Scientist: A proline at the start of a helix sits in the middle of this site, on a histidine phosphatase family protein from a Vulcanimicrobiota bacterium. The target sequence is: MRCYFLRHGIAVEASKWHGSDDDRPLTPDGCEAMEREAKAIAELLPDLELIVTSPLLRARQTAEYVAEQLRLRDVVDDARIAHGFNARACQTILTEHSDSERVMLVGHEPTMSAAIGHMIGDGNVELKKAALAGIELAERTSTSGTLICLIPPKVLRRLGAR

The starting design is an 80-residue minibinder: MLRVKLSDINSKGPVKVDEDENGRTKVVVSKEFPDWKILDYFIDEEEDGDAYVRLRDPDGREFFLNFSIKKGRGALFELR

Co-folded model of the target and the binder:
Amino acid sequence: MRCYFLRHGIAVEASKWHGSDDDRPLTPDGCEAMEREAKAIAELLPDLELIVTSPLLRARQTAEYVAEQLRLRDVVDDARIAHGFNARACQTILTEHSDSERVMLVGHEPTMSAAIGHMIGDGNVELKKAALAGIELAERTSTSGTLICLIPPKVLRRLGAR
Amino acid sequence: MLRVKLSDINSKGPVKVDEDENGRTKVVVSKEFPDWKILDYFIDEEEDGDAYVRLRDPDGREFFLNFSIKKGRGALFELR
């Protein structure tokens, strides 16, 4: 099975946001960039089956751009991506969605990099905002997975900027 | 999710940009969208005049709107 990881796009700086952090949104430039990146993601991953997103607004907005480009109806929230995310939480989510072989998680740093690193045999990975990573797993509980892509946001934006 | 290109904020969007008595930027409901309500808004004037608006339509659905005042572009996102 394949699990993809997408870090949410560019949000309003936390020091400037006066509302609940859960409601801290993408900026207008972040939305424009994510629209271009989602076009590239749809070309790279045309057979994605499910998006599981953090319920935080900035992650939900990011997921919806990808879902729209893919015309993907299966977009679900999971609070474990926003709170207490780790390799075990990731493996549990993937096991609960055993009918999907190509899944994207949309979430946050530093926990996504830590989960990816553990699932590929104690590697180190860094995800910039709106970066895409993907791993291939023989089993959903494996810790010897293969990192199959790590794509920075600048590359995704250039690919989507046709 | 509904995408709105706000290149002409005053003719196509549920909100308009206006000025208060002190010349400061404010956001108001467009007259062409009666019974829409602004629940809250924030303007980041230090970041090219980005606006962030929480809205409710006549059916009680809630929306989030972000746009660049300078560029006249943004996105409308339904919250449920």
């Amino acid at each position: 099975m394949r699990c993809y990881f997408l870090r949410h796009g560019i949000a309003v700086e936390a020091s400037k946001w006066h509302g609940s952090d859960d409601d801290r949104p993408l900026t207008p430039d972040g939305c424009e960039a994510m629209e271009r990146e989602a076009k590239a993601i749809a070309e790279l991953l045309p057979d994605l089956e499910l998006i599981v997103t953090s319920p935080l607004l900035r992650a939900r907005q990011t997921a919806e751009y990808v879902a729209e480009q893919l015309r993907l109806r299966d977009v679900v929230d999971d609070a474990r991506i926003a709170h207490g995310f780790n390799a075990r939480a990731c493996q549990t989510i993937l096991t609960e969605h055993s009918d999907s072989e190509r899944v994207m998680l949309v979430g946050h740093e530093p926990t996504m990099s830590a989960a990816i690193g553990h699932m590929i045999g104690d590697g180190n990975v860094e995800l910039k905002k709106a970066a895409l990573a993907g791993i291939e797993l023989a089993e959903r509980t494996s810790t010897s997975g293969t990192l199959i892509c790590l794509i920075p946001p600048k590359v995704l934006r250039r690919l989507g900027a046709r | 999710m509904l995408r709105v290109k706000l290149s002409d904020i005053n003719s196509k969007g549920p909100v308009k940009v206006d000025e208060d008595e002190n010349g400061r930027t404010k956001v108001v409901v467009s007259k062409e969208f009666p019974d829409w309500k602004i629940l809250d808004y924030f303007i980041d004037e230090e970041e090219d005049g980005d606006a962030y608006v929480r809205l409710r339509d006549p059916d009680g659905r809630e929306f989030f709107l972000n746009f660049s005042i300078k560029k006249g572009r943004g996105a409308l996102f339904e919250l449920r």

How do they meet?

Colleague: Every structure and binding outcome here comes from computation, with no experiment behind it. That proline is the target's P28, and the binder lays a sheet over it, touching it with D50, Y52 and N66. Further out, the binder's R3, R54, K71 and R73 pair with acidic target residues.

Scientist: What does the swap R3I do to the binder?

Colleague: Predicted binding is much weaker. On the first strand, R3 lies against the target's Y65 and E68 and forms a salt bridge with the latter. Isoleucine cannot keep that bridge, but the variant has no reliable placement on the target, so the cause is uncertain.

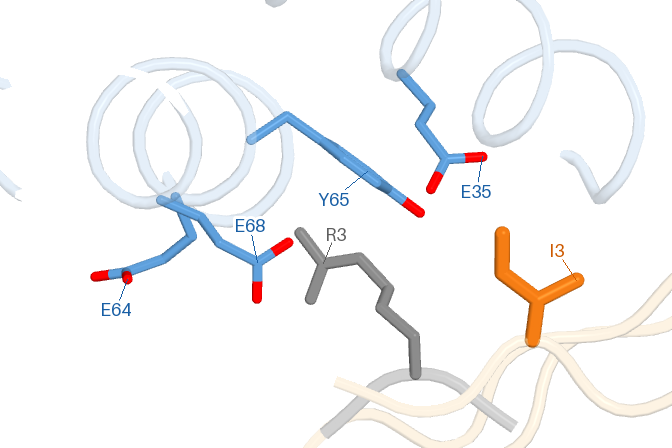
R3I overlaid on the earlier pose, with the old side chain gray, the new one orange and target residues E35, E64, Y65 and E68 blue. Each close-up shows one of several predicted models, with close polar atoms joined by dashes; only those that persist from model to model count as bonds in the text.

Scientist: And F77N, on the seventh strand?

Colleague: It is predicted to be very harmful. The binder's F77 rests on the target's helical Q61, and with asparagine the model settles on no arrangement. A small polar side chain probably covers that helix too poorly.

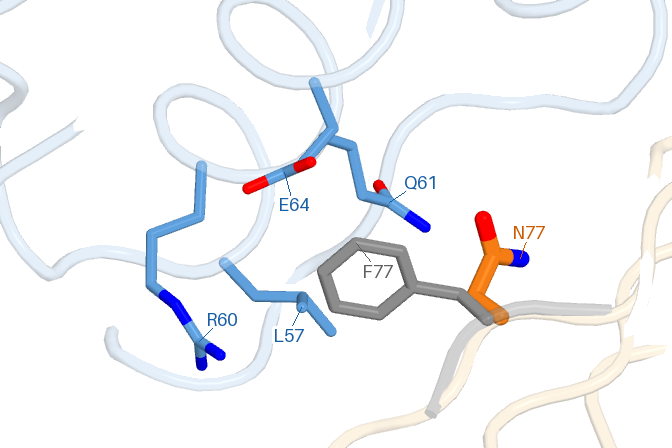
F77N overlaid on the earlier pose, near target residues L57, R60, Q61 and E64.

Scientist: What about F67L, on the sixth?

Colleague: That variant is far less likely to bind, by the model. The binder's F67 only grazes the target's P28, so contacts don't explain why leucine leaves no dependable pose. Perhaps the ring supports the binder's own fold. The start remains the working design.

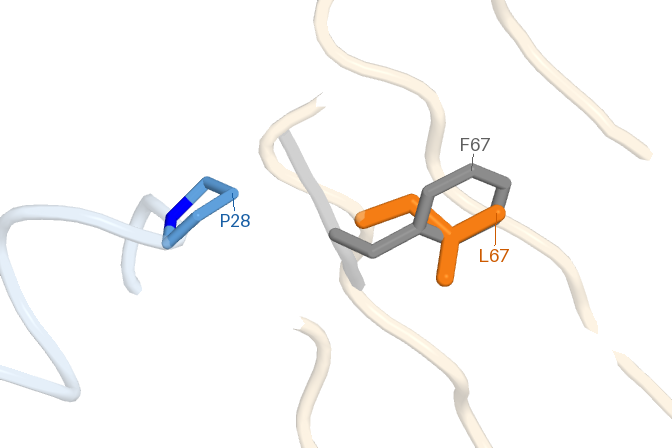
F67L overlaid on the earlier pose, beside target residue P28.

Scientist: How does G49A+N66S+F67Y fare?

Colleague: The modelled interaction gets stronger, and this becomes the working design. Like asparagine, the binder's S66 touches the target's P28 and hydrogen-bonds to its L26 backbone. Y67 still only grazes P28, and loop position 49 makes no lasting contact either way. The binder's S68 now reaches P28 too, so serine at 66 may let the strand settle closer, though no swap can be credited alone.

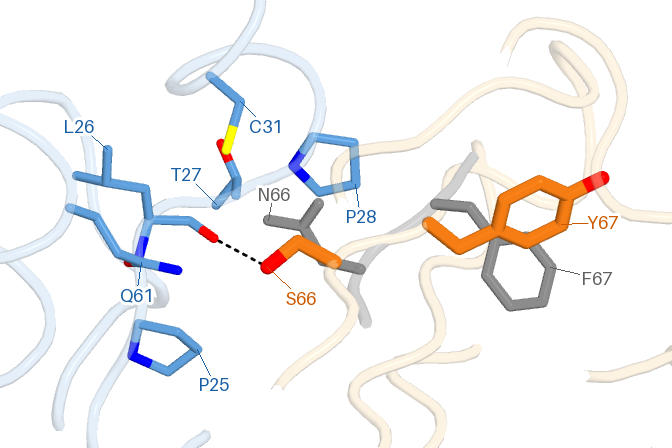
N66S+F67Y with target residues P25, L26, T27 and P28.

Scientist: What comes of F33K+F64Q?

Colleague: The pair is predicted to boost binding, and both are kept. Binder position 33 is in a loop, with no steady contact before or after. On the sixth strand, Q64 keeps phenylalanine's contacts with the target's P25 and L57 but gives up W17. The binder's F42 gains the target's K16, while F77 trades the target's C31 and Y65 for L57 and E64. That resettling may be the benefit, from either swap or both.

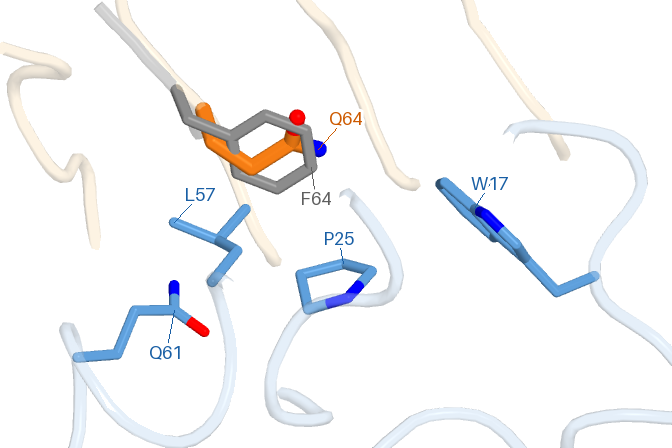
F64Q with target residues W17, P25, L57 and Q61.

Scientist: And R3V+S66F+L79Q?

Colleague: Predicted binding is far weaker, with no trustworthy pose. The swaps remove the binder's bridge to the target's E68, put a ring where serine bonds to the target's L26 backbone, and replace a loop leucine resting on the target's L57. Any of these could contribute.

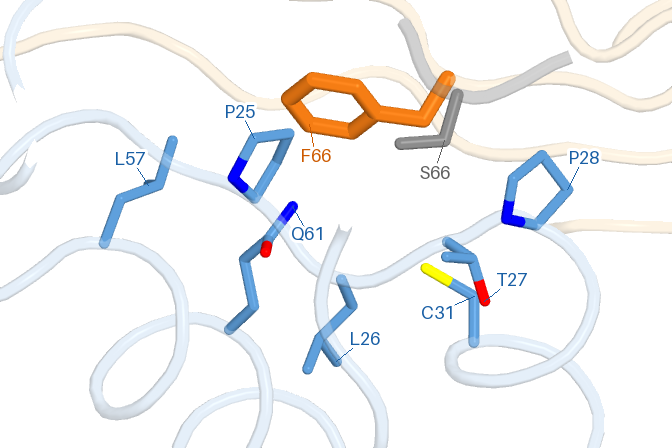
S66F with target residues L26, P28, C31 and Q61.

Scientist: What happens with M1Q+Q64T+R80P?

Colleague: The modelled interaction gets much weaker. The binder's T64 keeps the target's L57 but loses P25, and Q1 drops a faint touch on the target's E64. P80 rests on the target's R60, where arginine puts like charges together. But the whole binder shifts: R73 loses its bridge to the target's E32, and F77 leaves L57 and E64. The shift probably outweighs any relief from repulsion.

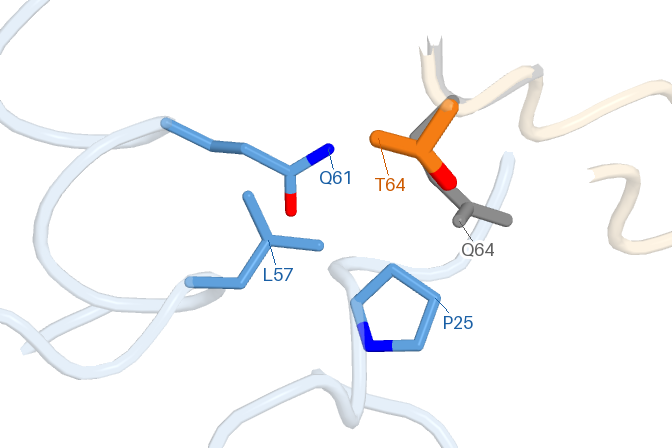
Q64T with target residues P25, L57 and Q61.

Scientist: How about R54Y+S68E+R80F?

Colleague: Together they are predicted to diminish binding sharply, and the model cannot place the binder with confidence. Phenylalanine at 80 removes the like charge near the target's R60. However, tyrosine cannot replace R54's salt bridge from the fifth strand to the target's D23, and glutamate at 68 brings bulk and charge beside the target's P28. Both are plausible costs.

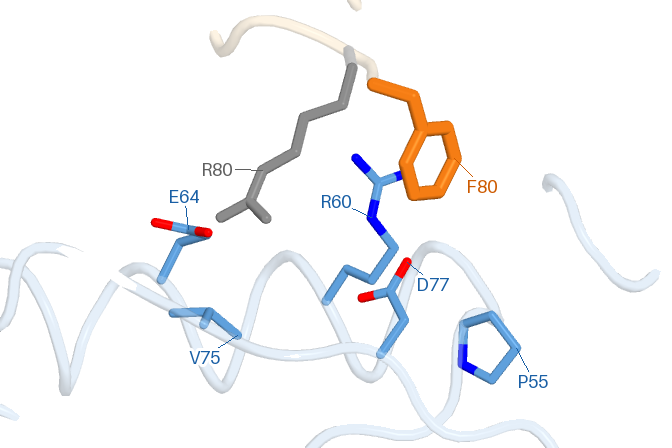
R80F overlaid on the earlier pose, near target residues R60, E64 and V75.

Scientist: What does K71E+R73Y+F77H give?

Colleague: Weaker predicted binding. In the working design, K71 bridges to the target's D29 and E32, and R73 also to E32. E71 makes no lasting contact, Y73 touches the target's P28 and hydrogen-bonds to D29, and H77 bonds to the target's Q61 and leans on Y65. These gains apparently fail to repay the loss of positive charge facing an acidic helix.

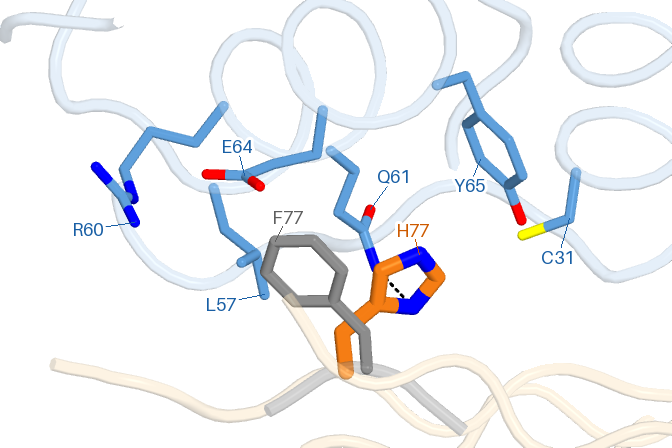
F77H with target residues L57, Q61, E64 and Y65.

Scientist: And Q64L alone?

Colleague: It is predicted to be harmful. Leucine holds the target's P25 but lets go of L57, and the binder's R54 loses its bridge to the target's D23. Glutamine's longer reach and polar tip may better suit a spot beside that charged pair.

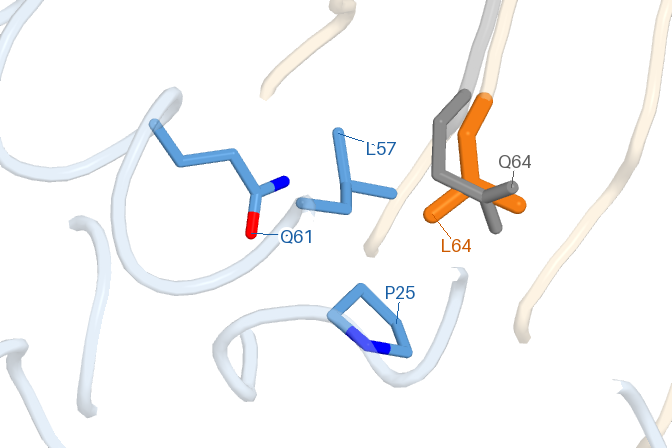
Q64L with target residues P25, L57 and Q61.

Scientist: What about D40E+D48N?

Colleague: Predicted binding is about the same, and neither is kept. Binder position 40, on the fourth strand, has no steady contact with either side chain, and the loop's N48 only brushes the target's D29.

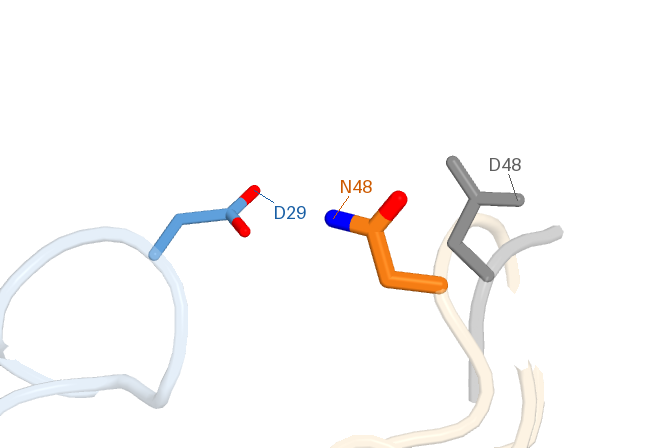
D48N beside target residue D29.

Scientist: Where does R54F+K71E lead?

Colleague: To a variant far less likely to bind, by the model, with no settled pose. The binder gives up the side chains that bridge to the target's D23, D29 and E32, and adds an acid near the last two. Poorer charge matching is the likely cause, though the swaps' shares can't be separated.

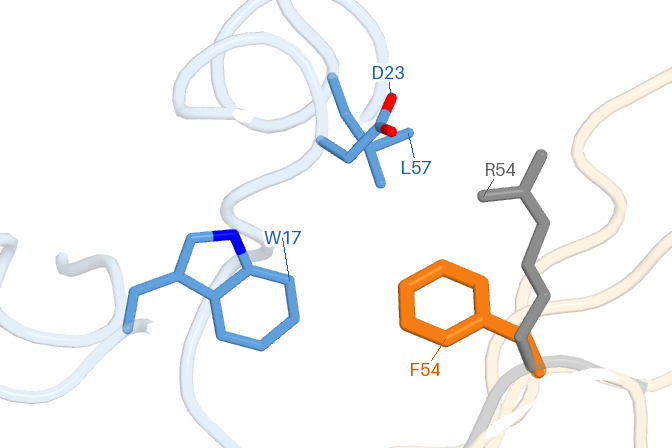
R54F overlaid on the earlier pose, near target residues W17, D23 and L57.

Scientist: And D44Q+D50F+L79Y?

Colleague: The modelled interaction gets weaker. The binder's F50 adds the target's T27 to its contact with P28, and Y79 stays on the target's L57. But Q44, on the fourth strand, only skims the target's V12 and K16, losing aspartate's salt bridge, and the binder's F42 also comes off K16. Releasing that lysine may cost more than the rings add.

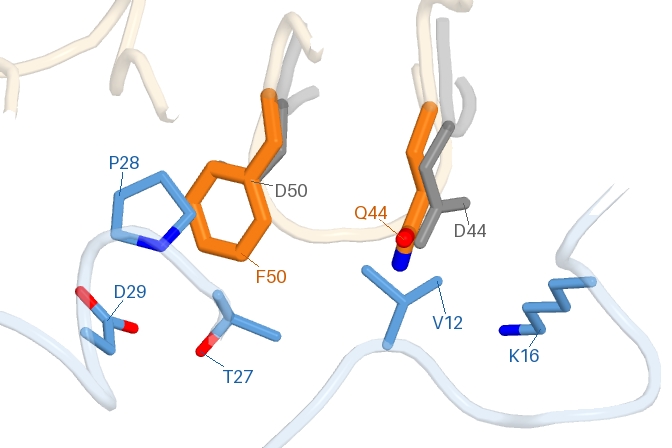
D44Q+D50F with target residues V12, K16, T27 and P28.

Scientist: What does R3I do on the present working design?

Colleague: Here it is predicted to be helpful, and it is carried forward. Isoleucine gives up the bridge to the target's E68, keeps Y65 and gains E64, plausibly fitting against the ring and the glutamate's carbon chain. The same swap is predicted to be very harmful in the starting design, so its effect depends on the intervening swaps, which may secure the interface enough to spare the bridge.

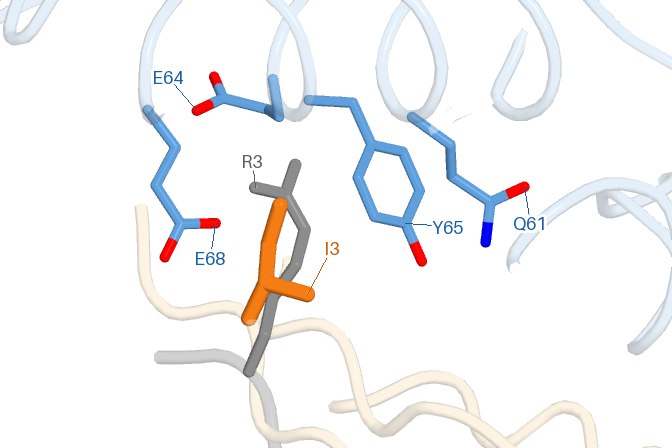
R3I with target residues Q61, E64, Y65 and E68.

Scientist: How does V4I+S7N+F63W turn out?

Colleague: It is predicted to be harmless but no real gain, so the working design stands. None of these binder positions holds a target contact before or after, and a new touch between the binder's M1 and the target's R60 seems to matter little.

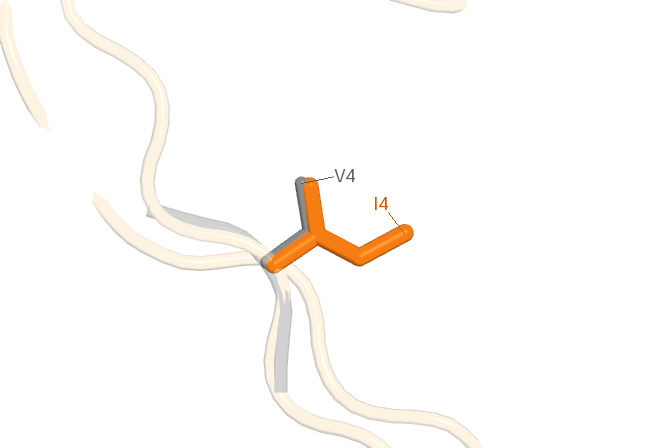
V4I, with no target residue close enough to be drawn.

Scientist: And R80Q, at the binder's end?

Colleague: Predicted binding hardly changes, and arginine stays. In this working design, R80 bridges to the target's E64, lies against V75 and bonds to its backbone, but also sits near the target's positive R60. Glutamine merely brushes R60. The lost attractions and the relieved repulsion may roughly cancel.

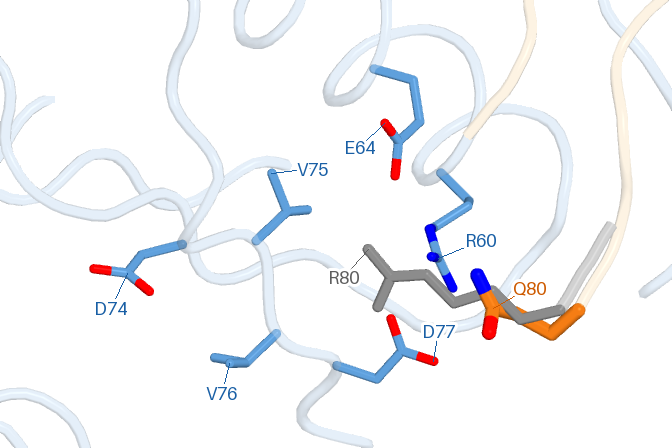
R80Q with target residues R60, E64 and V75.

Scientist: What does S66W do?

Colleague: It is predicted to diminish binding greatly. Tryptophan touches the target's P28 and C31 but loses the hydrogen bond to the L26 backbone. The binder's Q64, S68 and A75 also come away from the target's P25, P28 and C31, respectively. The large ring seems to prop the sheet off the surface.

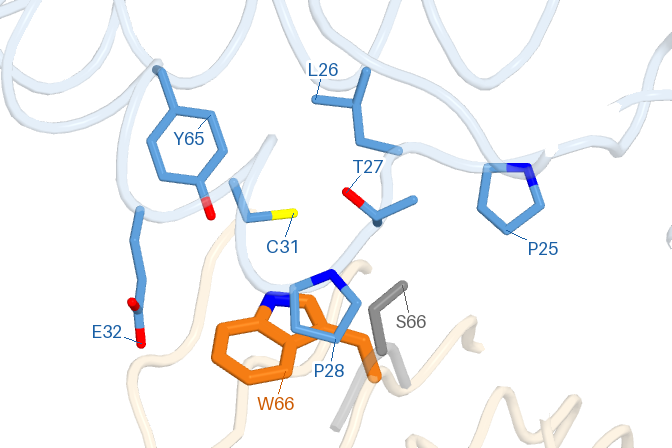
S66W with target residues P25, L26, P28 and C31.

Scientist: Which design comes out best overall?

Colleague: The one carrying R3I+F33K+G49A+F64Q+N66S+F67Y. Its predicted binding is far stronger than the start's, and its interface is modelled with confidence. Its sequence is: MLIVKLSDINSKGPVKVDEDENGRTKVVVSKEKPDWKILDYFIDEEEDADAYVRLRDPDGREFQLSYSIKKGRGALFELR

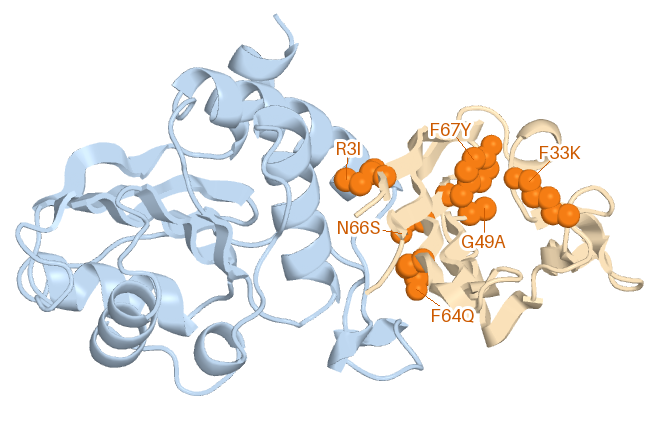
The whole final complex, with the target pale blue, the binder pale orange and the side chains that differ from the start as orange spheres.

Scientist: So what does this target want from a binder?

Colleague: The predictions favor a sheet lying close over the target's P25 to P28. Binder position 66 suits a small polar side chain that bonds to the target's L26 backbone, with S68 alongside, and glutamine does better than leucine at 64. The binder's aromatic F42 and Y52 cover the region around the target's W17, though no variant tests them. Against the target helix bearing Q61 and Y65, the model prefers phenylalanine at binder position 77, and isoleucine at 3 only in the later design.

Around this center, the predictions favor complementary charges: the binder's R54, K71 and R73 facing the target's D23, D29 and E32, and its D44 facing the target's K16, although that evidence comes from combined swaps. They argue against removing or reversing those charges, putting bulk at binder position 66, shrinking 77 to asparagine, or trading the ring at 67 for leucine, even though that ring hardly meets the target.